# Fitting a helical minibinder to a polyketide cyclase

The site on this Mycobacteriales polyketide cyclase posed a mixed chemical problem: its strands and loops set aromatic and aliphatic side chains beside positively charged arginines. An 86-residue minibinder had to cover the nonpolar surface while leaving those charges access to water or polar partners.

Target sequence: MQTVTVERTIYAPQDAVFDFMSNAANFTRSPLVLRQRLAEPGHDAAYGQGALRILLWAIGWFRERVTDYDAPHSFDYTVERSFPPSEHRHGRVSFTPVDGGTHVVWTTTFRVKFPIVGAALTRWIGRPALSKVFNDVMDAAETDLTAATTARARRSWYRSYAAGGSTRPD

Starting binder: GKAKREALAQEVRDFIALYDDAMEDVVEDSKEPKPELEDQLATGKSPYTPAELKDMLAENADLLAYMEAQYAMWISIFKAQLKALQ

Predicted complex (target, then binder):
Amino acid sequence: MQTVTVERTIYAPQDAVFDFMSNAANFTRSPLVLRQRLAEPGHDAAYGQGALRILLWAIGWFRERVTDYDAPHSFDYTVERSFPPSEHRHGRVSFTPVDGGTHVVWTTTFRVKFPIVGAALTRWIGRPALSKVFNDVMDAAETDLTAATTARARRSWYRSYAAGGSTRPD
Amino acid sequence: GKAKREALAQEVRDFIALYDDAMEDVVEDSKEPKPELEDQLATGKSPYTPAELKDMLAENADLLAYMEAQYAMWISIFKAQLKALQ
């Protein structure tokens, strides 16, 4: 079994970071995630408790279920089926408020069940691939949540500019 | 020895069965969006344009073909491993 842990402080509110990262459609922001489909919506939220997410990565196909959903603090998931066949203990993403932002920890424990080469494939292909996807999703969260802040600042600029009476070329 | 080689060969055979079973689920999952997308295309009742629906159907087929190519490659490798262990 291999454990992947990626952590980062994202300078945005806890609920915004939670909402971005719990929405598995955002995983396609990684070039290693080719497709995501919500096969079954969750109980009280589309990507909440009991949601069934189908993910196609460059290295594998995964049917994942949200098993615990504690917005905005954490969510857990398990891989119910995968191709290639794998053993997955569970995945967890936790969100802790810190000064100026949200500290995110994403952890999963898995192994690929390939005969003879499974341990090597898990260590040298699976671990780096998961680490990259986790970092890519966190990069996307930073970009979009910072872009939303930039968009608010830009709208403020437009109000100031319009009040000054100038003609814009757009 | 021979006992170790047979244990490895059985491990490969058992994995091929799991691999085939998992691939069946991939194939069945790829079929779930198709009837809905085709109905939306035929009726015009959709949040998507006809061009978008056609692209989604083509992408679904392309992704399945990608997974089928990976399956065929690994099956060939597993069969070669079994032959080497005999």

All structures and binding effects here were computed, and none was measured. Each candidate carried one mutation and was compared with the parent, the best design at that point.

## Asparagine 60 to tyrosine

With asparagine 60 changed to tyrosine, the binder was predicted to underperform the parent. Asn60, in helix 2, only grazed target Arg35, whereas tyrosine packed against it and formed a hydrogen bond. These added contacts did not explain the decline.

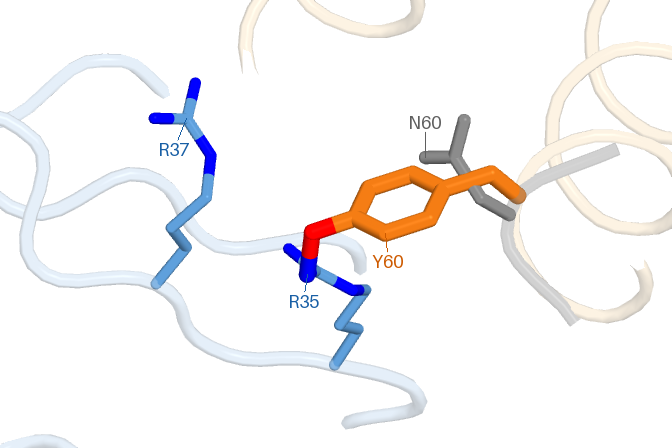
Asparagine 60 to tyrosine, with the old side chain gray, the new one orange, and target Arg35 and Arg37 blue. Here and below, any dashes link polar atoms that lie close in one sampled model; some don't hold up in repeat predictions, and the text doesn't count them.

## Aspartate 25 to serine

The predicted effect of aspartate 25 to serine was neutral. In helix 1, Asp25 lay against target Trp61 and formed a salt bridge with Arg81. Serine kept the packing and hydrogen-bonded to Arg81, suggesting that an uncharged polar partner sufficed.

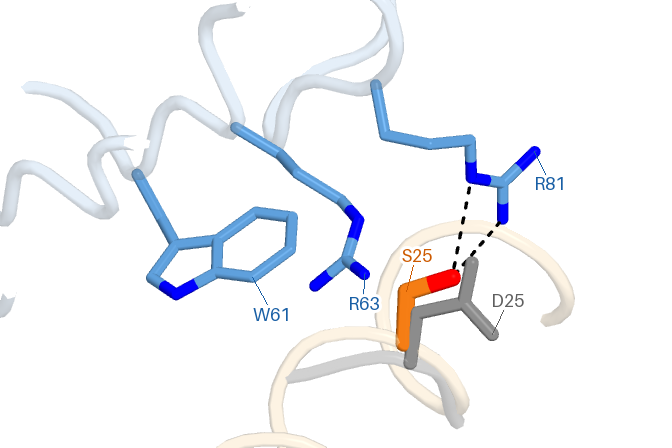
Aspartate 25 to serine, beside target Trp61, Arg63 and Arg81.

## Glutamine 70 to tyrosine

For glutamine 70 to tyrosine, the computed verdict was improved binding. Gln70, in helix 2, had no lasting target contact. Tyrosine packed against target Ile59, Phe83 and Pro84 and hydrogen-bonded to the Ile59 backbone, probably filling unused space. Binder Tyr66 also reached target Leu34. This candidate became the parent.

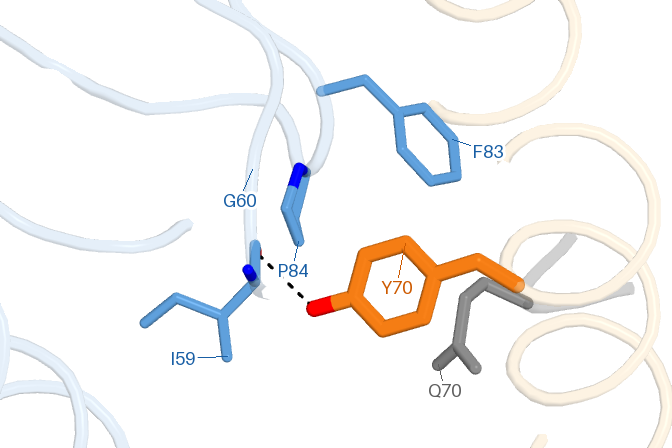
Glutamine 70 to tyrosine, among target Ile59, Gly60, Phe83 and Pro84.

## Methionine 67 to glutamine

Carrying methionine 67 to glutamine, the binder was expected to attach far less firmly. Met67, in helix 2, touched target Leu56 and Phe83, but glutamine retained only Leu56. Binder Ala22 and Pro33 also lost their respective contacts with target Pro85 and Arg37. Although similar in length, the amide probably suited this greasy patch poorly, since burying it costs hydrogen bonds to water.

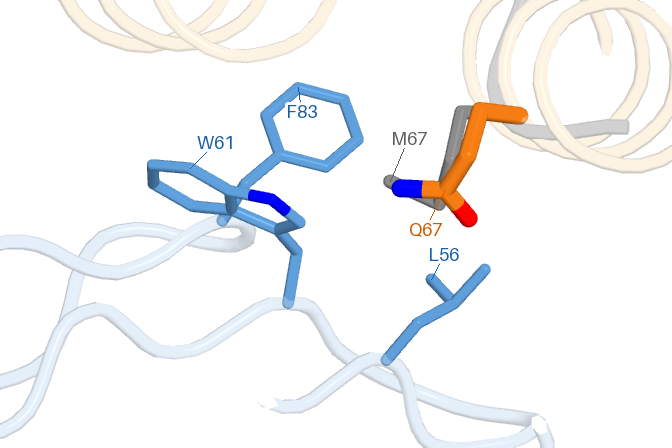
Methionine 67 to glutamine, near target Leu56, Trp61 and Phe83.

## Valine 26 to aspartate

For predicted binding, valine 26 to aspartate was very harmful. Val26, in helix 1, rested against target Trp61 and Phe83. The candidate could not be placed reliably, so its contacts were unknown. A likely cause was the cost of burying a negative charge against two aromatic side chains.

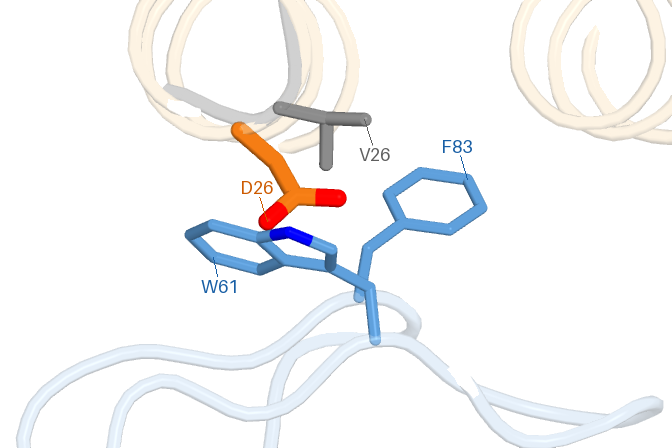
Valine 26 to aspartate, overlaid on the parent's pose beside target Trp61 and Phe83.

## Phenylalanine 78 to leucine

With phenylalanine 78 changed to leucine, the binder outperformed the parent in the predictions. Both side chains contacted target Phe114 and Pro115 from helix 2, while binder Gln81 gained contact with Phe114. The smaller leucine may have let its neighbors settle closer. The mutation was carried forward alongside Tyr70.

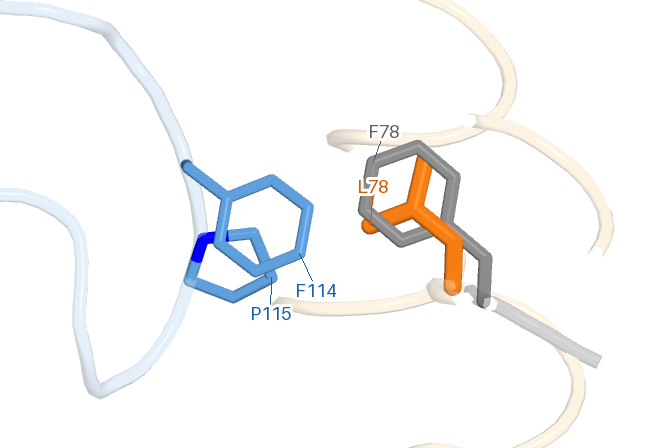
Phenylalanine 78 to leucine, with target Phe114 and Pro115.

## Leucine 78 to valine

The modelled effect of leucine 78 to valine was strongly detrimental. Valine kept target Phe114 but lost Pro115. Despite some new packing elsewhere, binder Leu18 and Tyr19 lost contacts with target Lys113, and binder Glu32 lost its salt bridge to target Arg37. Leucine apparently offered the best fit of the three residues, with valine too short and, being beta-branched, less suited to a helix.

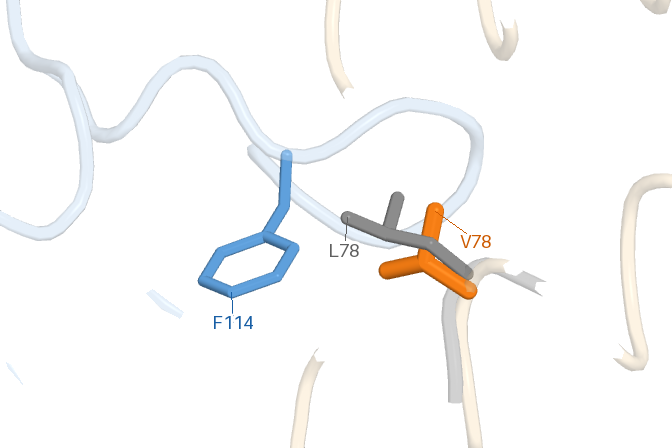
Leucine 78 to valine near target Phe114, with the parent overlaid on the new pose.

## Phenylalanine 15 to serine

For phenylalanine 15 to serine, predicted binding held steady. Phe15, in helix 1, covered target Lys113, Phe114 and Pro115, whereas serine touched only Pro115. Binder Glu11 gained contact with that proline, perhaps compensating in part. Even a well-packed ring could thus appear dispensable.

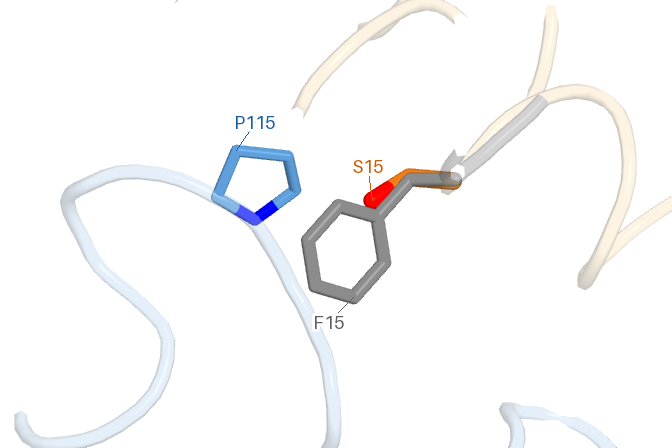
Phenylalanine 15 to serine near target Pro115, with the parent overlaid on the new pose.

## Tyrosine 70 to methionine

Carrying tyrosine 70 to methionine, the binder was expected to attach less firmly. Methionine preserved packing against target Ile59 and Phe83 but gave up Pro84 and the backbone hydrogen bond. A new salt bridge between binder Asp25 and target Arg63 apparently did not compensate. Tyrosine's advantage could have come from its ring, its hydroxyl or both.

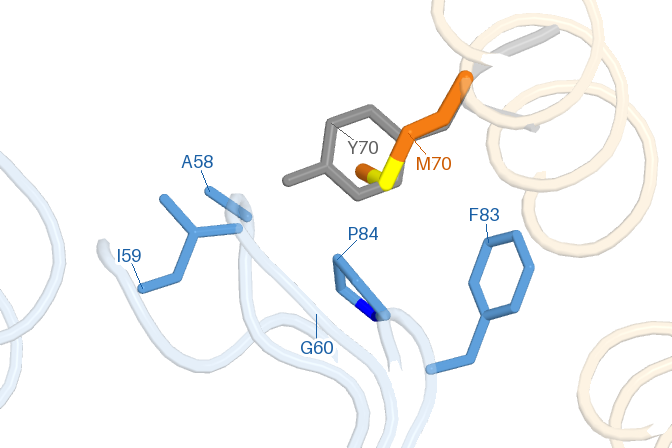
Tyrosine 70 to methionine, among target Ala58, Ile59, Gly60, Phe83 and Pro84.

## Aspartate 21 to tyrosine

For computed binding, aspartate 21 to tyrosine was inconsequential. This helix 1 position exchanged a salt bridge with target Arg81 for packing against the same residue, seemingly an even trade.

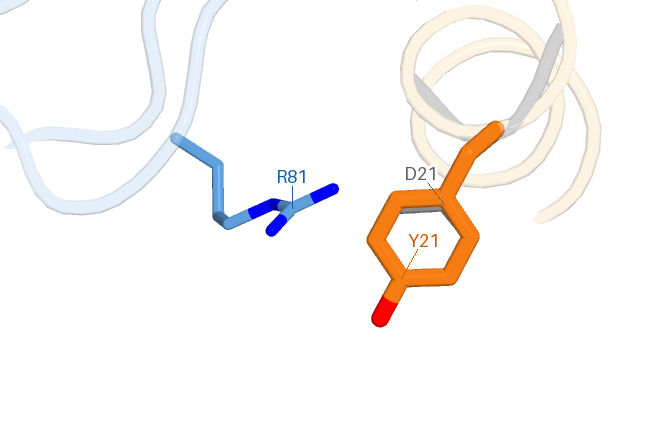
Aspartate 21 to tyrosine, beside target Arg81.

## Isoleucine 77 to valine

With isoleucine 77 changed to valine, the binder was predicted to perform like the parent. Both residues reached target Phe114 from helix 2, so isoleucine's extra carbon probably contributed little.

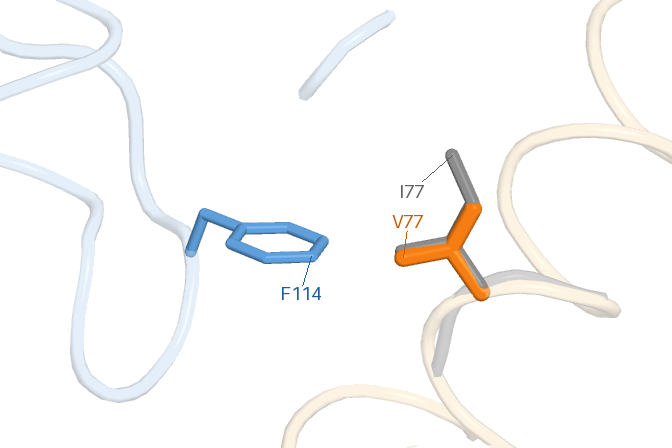
Isoleucine 77 to valine, beside target Phe114.

## Proline 33 to leucine

The predicted effect of proline 33 to leucine was favorable. Leucine kept proline's contact with target Arg37 and added Tyr161. Binder Met56 also engaged target Arg159 and Tyr161, and binder Pro47 met target Arg168, although binder Leu63 left target Leu56. Replacing the rigid proline in helix 1 may have helped the binder meet the target loop around Tyr161. This candidate became the parent.

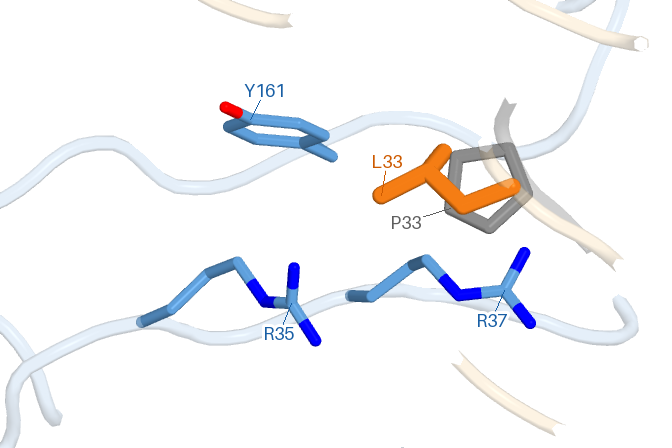
Proline 33 to leucine near target Arg35, Arg37 and Tyr161, with the previous parent overlaid on the new pose.

## Glutamine 81 to methionine

For glutamine 81 to methionine, the computed verdict was little change. Gln81, in helix 2, touched target Phe114 and hydrogen-bonded to the Pro115 backbone. Methionine packed against both and Ile116. The wider packing may have been offset by losing that bond and some contacts elsewhere.

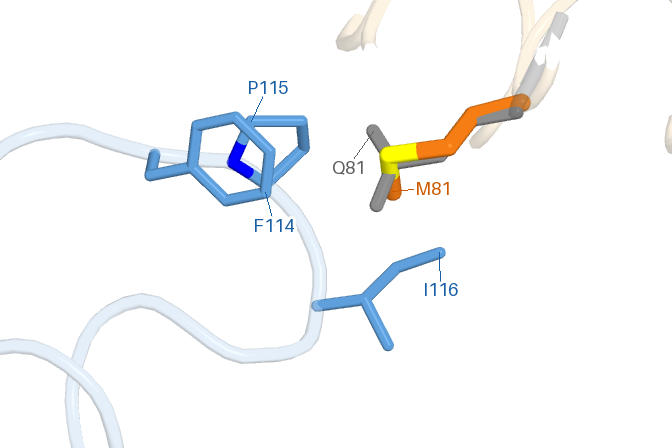
Glutamine 81 to methionine, with target Phe114, Pro115 and Ile116.

## Leucine 33 to phenylalanine

Carrying leucine 33 to phenylalanine, the binder was expected to attach about as firmly. The ring retained target Arg37 but lost Tyr161, and packing elsewhere against target Ile116, Arg159 and Arg168 fell away. Leucine's earlier benefit may therefore have owed more to removing proline than to those particular contacts.

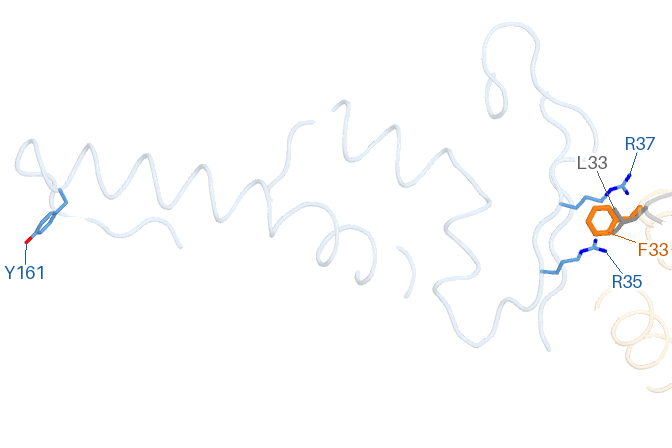
Leucine 33 to phenylalanine, near target Arg35, Arg37 and Tyr161.

## Methionine 23 to tyrosine

For predicted binding, methionine 23 to tyrosine made little difference. Either residue lay against target Phe83 from helix 1. The backbone hydrogen bond between binder Met56 and target Tyr161 disappeared without evident cost.

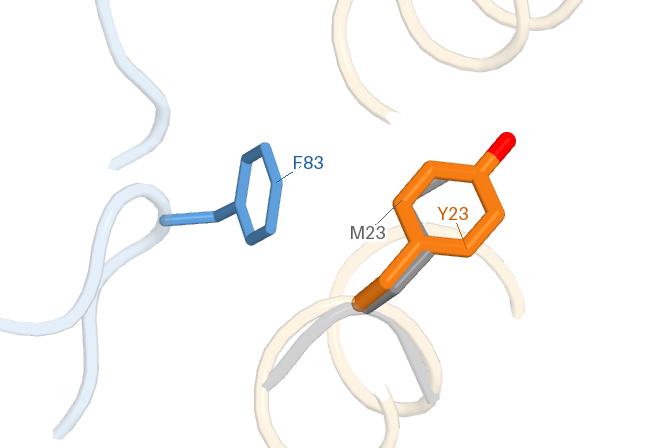
Methionine 23 to tyrosine, beside target Phe83.

## What the target favored

The best design combined glutamine 70 to tyrosine, phenylalanine 78 to leucine and proline 33 to leucine. It was predicted to bind far better than the starting binder, with a confidently modelled interface.

Final binder: GKAKREALAQEVRDFIALYDDAMEDVVEDSKELKPELEDQLATGKSPYTPAELKDMLAENADLLAYMEAYYAMWISILKAQLKALQ

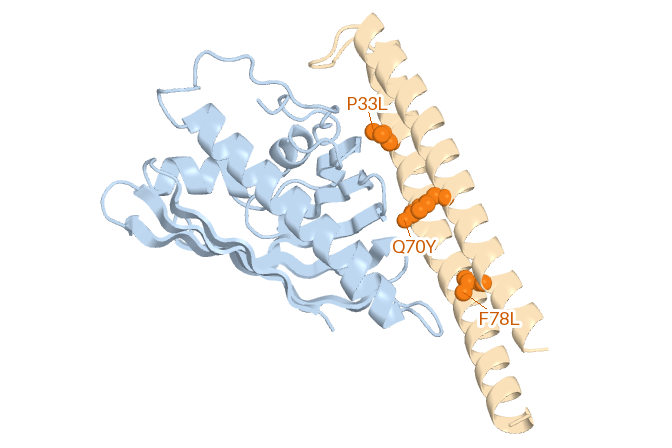
The final complex, with the target pale blue, the binder pale orange and the mutated side chains as orange spheres.

The predictions favored a nonpolar center, with binder Val26 and Met67 covering target Trp61, Leu56 and Phe83, and binder Tyr70 adding a ring and a hydrogen bond to the target backbone. They preferred leucine at binder position 78, facing target Phe114 and Pro115, and leucine or phenylalanine at position 33. Binder positions 15, 21, 23, 25, 77 and 81 each tolerated the one substitution tried.

The binder residues to avoid, by the same predictions, were aspartate at 26, glutamine at 67 and valine at 78 above all, followed by tyrosine at 60, proline at 33 and glutamine or methionine at 70.